A histidine in a loop between helices stands out at this site on the bacterial twitching motility protein PilT, with tryptophans and leucines forming a hydrophobic surface nearby. The binder is a nanobody, numbered sequentially along its chain. All structures and outcomes here come from structure prediction, and none has been measured.

Target: MILLDTHTWVWWLTHPEKVSLSAQQTIKQATKEGEVGISAISCWEVAMLVAKGRLGFSVDVEAWVEKALSLGEMKLLELTPQIAIRATRLPGDFHGDPADRFLISTAMTHGIVLVTKDEAIHKYPHCRSIW

Starting nanobody: QVQLQESGGGLVQPGGSLRLSCAASGSISSFSIMGWYRQDPGKGRELVALIQSVGTELYAGSVKGRFTISRDNAKNTVYLEMSSLKPEDTAVYYCNALRSGEGLSYEEFWGQGTQVTVSS

Co-folded model of the target and the binder:
Amino acid sequence: MILLDTHTWVWWLTHPEKVSLSAQQTIKQATKEGEVGISAISCWEVAMLVAKGRLGFSVDVEAWVEKALSLGEMKLLELTPQIAIRATRLPGDFHGDPADRFLISTAMTHGIVLVTKDEAIHKYPHCRSIW
Amino acid sequence: QVQLQESGGGLVQPGGSLRLSCAASGSISSFSIMGWYRQDPGKGRELVALIQSVGTELYAGSVKGRFTISRDNAKNTVYLEMSSLKPEDTAVYYCNALRSGEGLSYEEFWGQGTQVTVSS
């Protein structure tokens, strides 16, 4: 199983040509196996971007999220108490915003790779990440 | 303005096959994603299949292995090959296309719909 960060999830479903070739191949393979994970925090991030006017859809954001999760049989990964607490206790130095910390915590708790363009996450040695 | 026109719907018996076509009034090479949705009366539109400009095909679990999506850029047409049809596949099928804009913006286009009815 792989985990998409929020931007990768949105790009994959709206601008797939902006996803790197390596990430495309990985997502495509995981899709065949039904092993693409999306964090509940990414649903919140998409909604926040829409509320702030930084992301726009022709449909309501709730309808967009429902449609987006149904694509490729993506698995919604819950924000459990364990994941939430672990996000405050990430080993080493990671000073990203709360959403990034939740995504890293989710990936580490499930032992899976995080697909992200974010260079700060790539430099973080305790989370496996690709782009 | 781009227009999408579906065709190929109709009445078919369970286990039968249909091919839906979606012809675009302009080049489909400009669309990042094209696909098919279906709708029962009183419900929202449900994803059936998508084909991305990068070649990836995405299917709803209920149709995986039975339906195949494809595109023909020369004919500006997207197809849905439906096989092993079940009564549950009865719906209005809509063609959908997304054209990428700047940032995360996009334009969305819908066809008029074509009826598929699976009954004995």
């Amino acid at each position: 199983m792989i985990l998409l960060d929020t931007h990768t999830w949105v790009w994959w479903l709206t601008h797939p040509e902006k996803v790197s070739l390596s990430a495309q191949q990985t997502i495509k393979q995981a899709t065949k196996e039904g092993e693409v994970g999306i964090s509940a925090i990414s649903c919140w991030e998409v909604a926040m971007l829409v509320a702030k006017g930084r992301l726009g859809f022709s449909v309501d954001v709730e309808a967009w999220v429902e449609k987006a999760l149904s694509l490729g049989e993506m698995k919604l990964l819950e924000l459990t108490p364990q994941i939430a607490i672990r996000a405050t206790r990430l080993p080493g130095d990671f000073h990203g915003d709360p959403a990034d910390r939740f995504l890293i915590s989710t990936a580490m708790t499930h032992g899976i790779v995080l697909v992200t363009k974010d260079e700060a996450i790539h430099k973080y040695p305790h989370c496996r990440s690709i782009w | 303005q781009v227009q999408l026109q579906e065709s190929g719907g109709g009445l078919v018996q369970p286990g039968g096959s249909l091919r839906l076509s979606c012809a675009a009034s302009g080049s489909i090479s400009s669309f990042s994603i094209m696909g098919w949705y279906r709708q029962d009366p009183g419900k929202g539109r449900e994803l059936v299949a998508l084909i991305q400009s990068v070649g990836t095909e995405l299917y709803a679990g209920s149709v995986k292995g039975r339906f195949t999506i494809s595109r023909d850029n020369a004919k500006n047409t997207v197809y849905l090959e439906m096989s092993s049809l079940k009564p549950e596949d009865t719906a209005v099928y809509y063609c959908n296309a997304l054209r990428s804009g700047e940032g995360l913006s996009y334009e969305e286009f819908w066809g008029q719909g074509t009826q598929v009815t699976v009954s004995s």

Initially, CDR3 surrounds the target's His15, while CDR2 covers its Trp12 and Pro16. Each trial alters the parent sequence, meaning the best design so far.

## Trial 1: Position 56

T56I replaces a CDR2 threonine that rests against the target's Trp12 and Lys28. The variant ranks lower and cannot be placed reliably. This partly polar spot may suit a small hydroxyl-bearing residue better than a larger hydrocarbon.

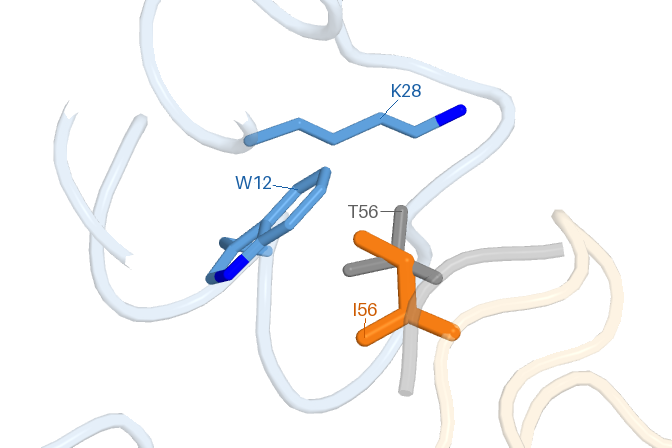
T56I beside target Trp12 and Lys28, with the old side chain gray, the new one orange and target residues blue. Throughout, dashed lines are the polar contacts of just the one model drawn; a bond that most other predictions lack is treated as absent in the text.

## Trial 2: Position 106

In CDR3, Y106I removes a ring lying against the target's Thr14 and Phe57. The calculation disfavors it and yields no dependable pose. Isoleucine probably cannot reproduce tyrosine's broad aromatic face.

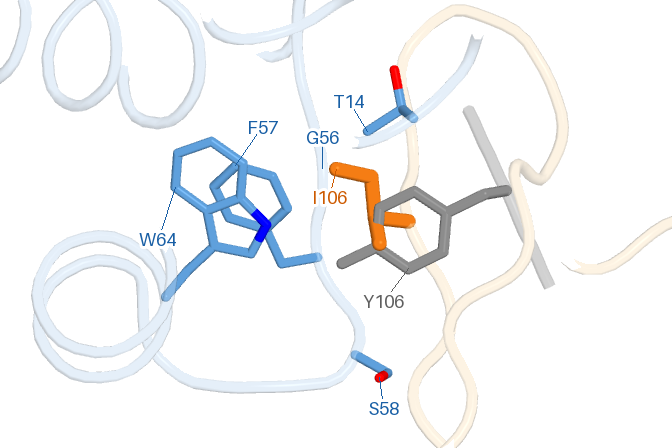
Y106I near target Thr14, Phe57 and Trp64.

## Trial 3: Positions 53 and 106

S53G/Y106R changes the same tyrosine, plus a CDR2 serine that grazes the target's Pro16 and Glu17. The pair ranks far lower, leaving the pose uncertain. Losing the ring again is a plausible cause, though glycine may also loosen CDR2.

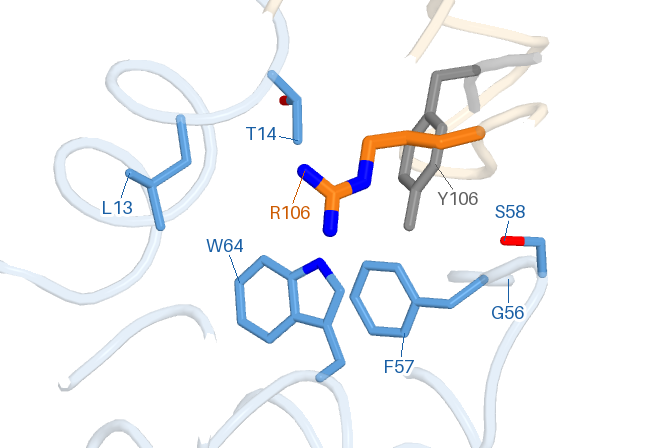
Y106R near target Thr14, Phe57 and Trp64.

## Trial 4: Positions 33 and 53

I33Y/S53R enlarges that serine and a CDR1 isoleucine that touches the target's Leu13. The ranking is essentially unchanged. Tyr33 contacts the target's Leu13 and Leu71 and hydrogen-bonds to its Lys67, while Arg53 forms a salt bridge with its Glu17. Added contacts evidently need not improve a design.

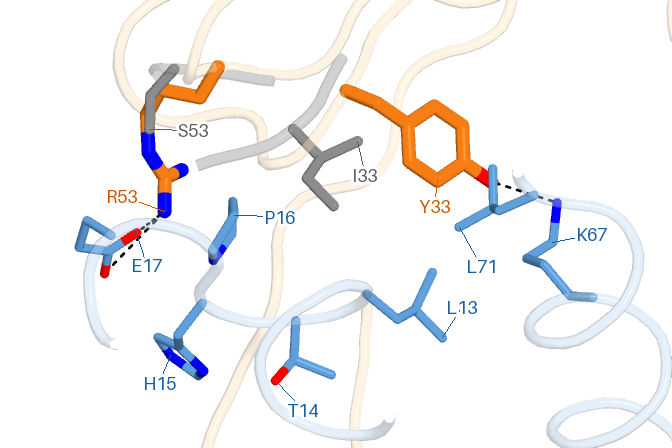
I33Y/S53R with target Leu13, Glu17, Lys67 and Leu71.

## Trial 5: Positions 54 and 103

V54Y/G103K replaces a CDR2 valine against the target's Pro16 and Gln24, and a CDR3 glycine whose backbone hydrogen-bonds to its His15. The combination is computed to be unfavorable, and its placement is unclear. Added bulk could crowd either position.

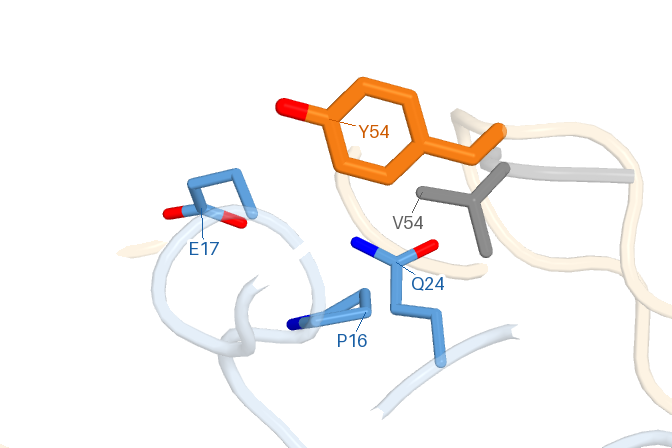
V54Y near target Pro16, Glu17 and Gln24.

## Trial 6: Position 103

G103R alters that His15-bonding glycine alone. It ranks level with the parent sequence. Arg103 gives up the bond, instead lying against the target's Arg54 and hydrogen-bonding to its Gly53 backbone, and new contacts appear elsewhere. Since a long cationic side chain fits here, V54Y becomes the likelier suspect in the previous trial.

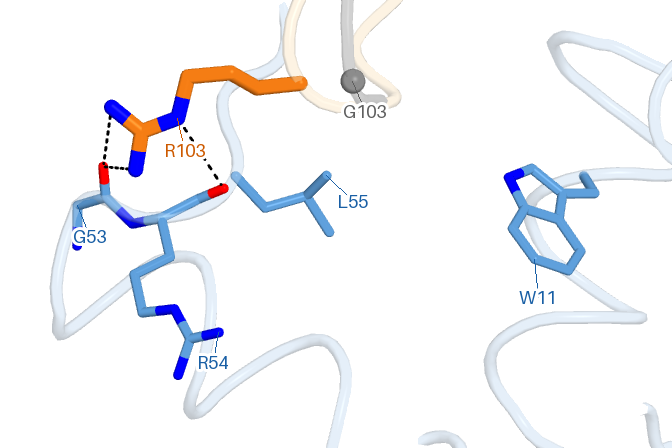
G103R with target Trp11, Gly53, Arg54 and Leu55.

## Trial 7: Position 33

I33R puts a charge where isoleucine meets the target's Leu13. The calculation is indifferent. Arg33 hydrogen-bonds to that leucine's backbone, while the binder's Glu108 loses its salt bridge to the target's Lys67. Gain and loss may cancel.

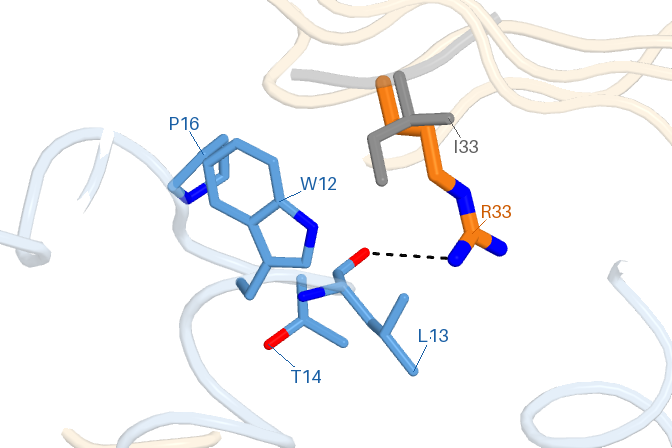
I33R near target Trp12, Leu13 and Thr14.

## Trial 8: Positions 33, 104 and 107

I33T/L104F/E107R revisits that isoleucine and changes two CDR3 residues: Leu104, nestled against the target's Val10, Trp11 and Leu55, and Glu107, which has no consistent partner. The variant ranks higher and becomes the parent sequence.

Phe104 keeps leucine's contacts and also reaches the target's His7. Thr33 only brushes the target, and Arg107 stays unengaged. Binder Leu47 gains contact with target Lys67, although the Glu108 salt bridge and binder Ser100's bond to the target's Thr14 backbone disappear. Fuller filling of the hydrophobic patch is an attractive explanation, but no substitution is tested separately.

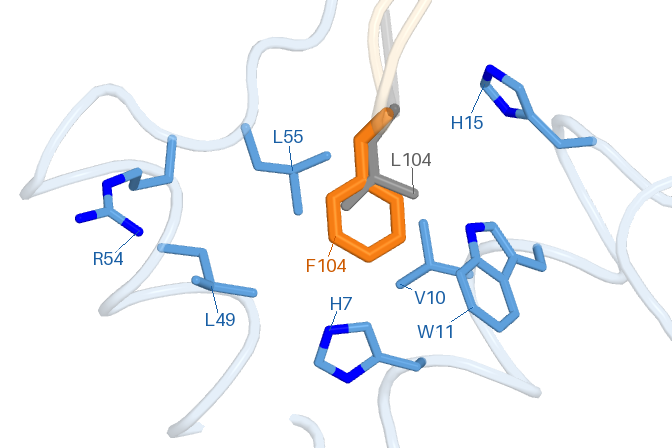
L104F among target His7, Val10, Trp11 and Leu55.

## Trial 9: Position 102

E102Q neutralizes a CDR3 glutamate that skims the target's Lys18. The effect on ranking is negligible. Glutamine makes the same marginal contact, suggesting that the charge contributes little.

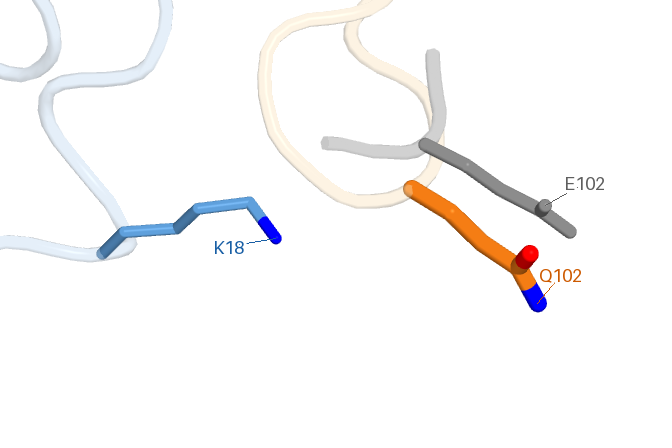
E102Q beside target Lys18.

## Trial 10: Position 100

S100T adds a methyl group to a CDR3 serine that sits against the target's His15 and hydrogen-bonds to its Glu17. The result is expected to be a much weaker binder, and no convincing pose emerges. Because the hydroxyl remains, branching probably crowds the site or distorts the loop.

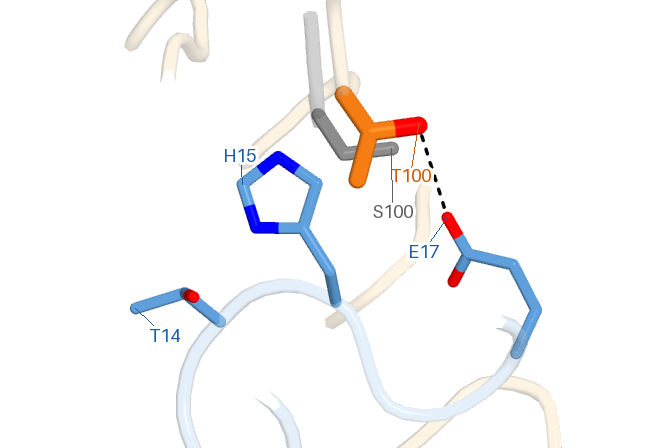
S100T near target Thr14, His15 and Glu17.

## Trial 11: Position 52

Q52L replaces a CDR2 glutamine that contacts the target's Trp12 and Pro16 and hydrogen-bonds to that tryptophan's backbone. The calculation strongly favors it, making this the parent sequence. Leu52 retains both packing contacts without the bond, and binder Val54 now reaches target Lys28. Against these nonpolar rings, burying a hydrocarbon likely costs less than stripping water from an amide.

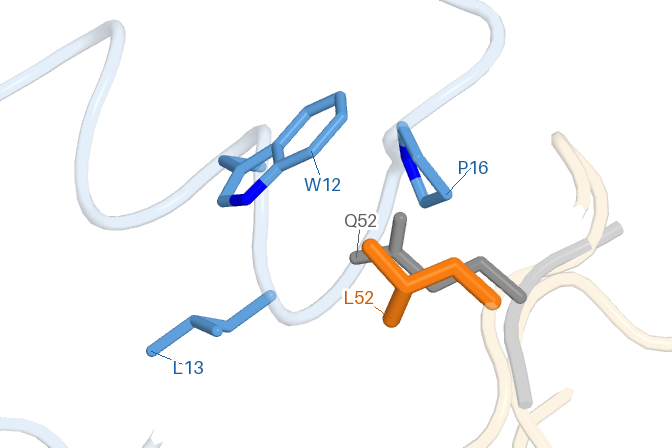
Q52L with target Trp12, Leu13 and Pro16.

## Trial 12: Positions 32 and 50

S32T/L50Y alters a CDR1 serine hydrogen-bonded to the target's Thr14 backbone and a CDR2 leucine now lightly touching its Leu13 and Leu71. This variant ranks far lower.

Thr32 keeps the bond and adds packing, while Tyr50 meets the target's Lys67 and Leu71. The Glu108 salt bridge returns, but binder Leu47, Val54 and Lys64 lose contacts. The larger residues may shift the nanobody, though the contacts do not explain so large a drop.

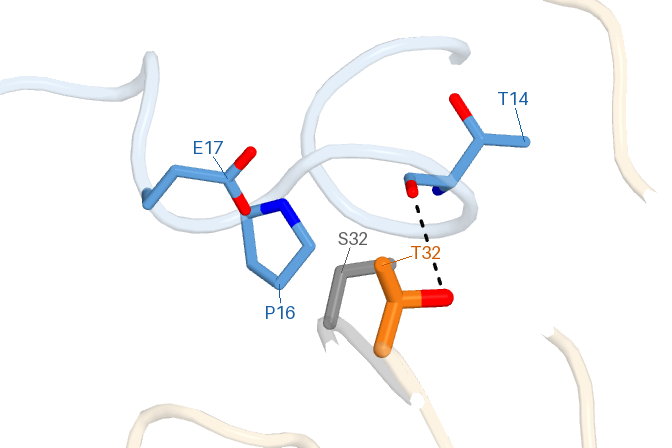
S32T near target Thr14, Pro16 and Glu17.

## Trial 13: Positions 58, 98 and 104

L58P/L98Q/F104Q replaces CDR2's Leu58, against the target's Leu71; CDR3's Leu98, against its Thr14; and Phe104, in the patch around its Trp11. The set is computed to be highly unfavorable, with no trustworthy pose. Glutamines probably suit these packing roles poorly, and proline may disturb the backbone, but their effects cannot be separated.

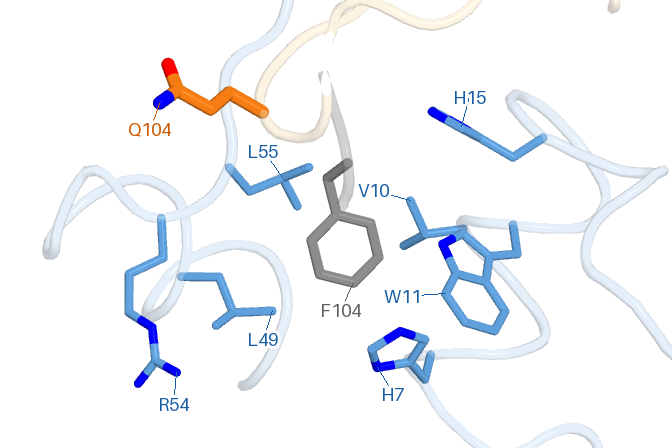
F104Q overlaid on the parent pose, among target His7, Val10, Trp11 and Leu55.

## Trial 14: Positions 57 and 102

E57S/E102Q removes two glutamates, one in CDR2 without a stable partner and the other skimming the target's Lys18. The variant is expected to be a stronger binder and is adopted as the parent sequence.

Ser57 just reaches the target's Thr31 and Glu73, and Gln102 remains peripheral. E102Q was neutral in an earlier background, which points tentatively to E57S, perhaps through reduced repulsion from that target glutamate.

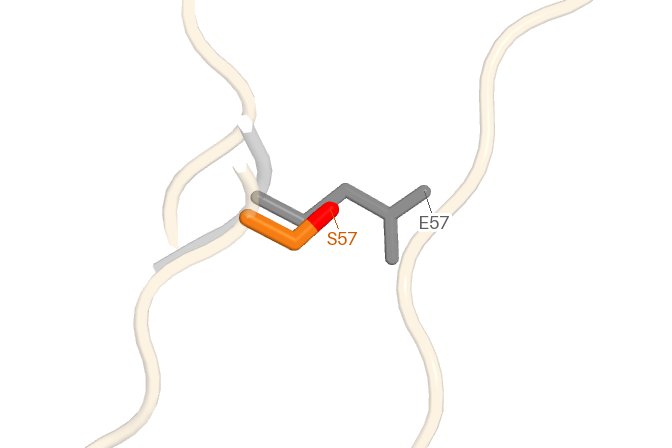
E57S, with no target residue close enough to be drawn.

## Trial 15: Positions 32 and 52

S32D/L52I changes the serine bonded to the target's Thr14 backbone and the leucine against its Trp12 and Pro16. The calculation strongly disfavors the pair and cannot settle on a pose. Aspartate may be repelled by the target's nearby Glu17, or isoleucine's different branching may spoil the fit.

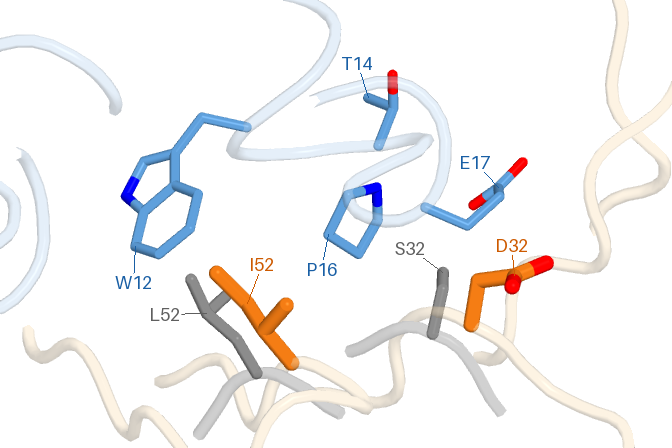
S32D/L52I with target Trp12, Thr14, Pro16 and Glu17.

## What the target wants

The best design comes from trial 14. Carrying I33T/Q52L/E57S/E102Q/L104F/E107R, it ranks far above the start and has a confidently predicted interface.

Final nanobody: QVQLQESGGGLVQPGGSLRLSCAASGSISSFSTMGWYRQDPGKGRELVALILSVGTSLYAGSVKGRFTISRDNAKNTVYLEMSSLKPEDTAVYYCNALRSGQGFSYREFWGQGTQVTVSS

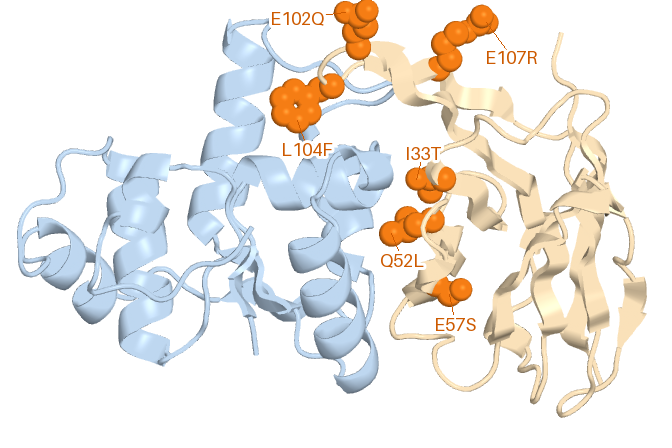
The final complex, with the target pale blue, the binder pale orange and side chains that differ from the start as orange spheres.

The predictions favor nonpolar side chains on the target's hydrophobic patches: most clearly binder Leu52 against target Trp12 and Pro16, and probably Phe104 against the Trp11 patch. They also favor keeping binder Tyr106 beside target Phe57, and a small, unbranched Ser100 where CDR3's backbone hydrogen-bonds to target His15.

Binder positions 33, 102 and 103 appear tolerant, and an uncharged residue may help at 57. Avoid isoleucine at 56 or 106 and threonine at 100. With less certainty, since these were changed only in combinations, the predictions favor retaining the binder's Ser32, Leu50, Val54, Leu58 and Leu98.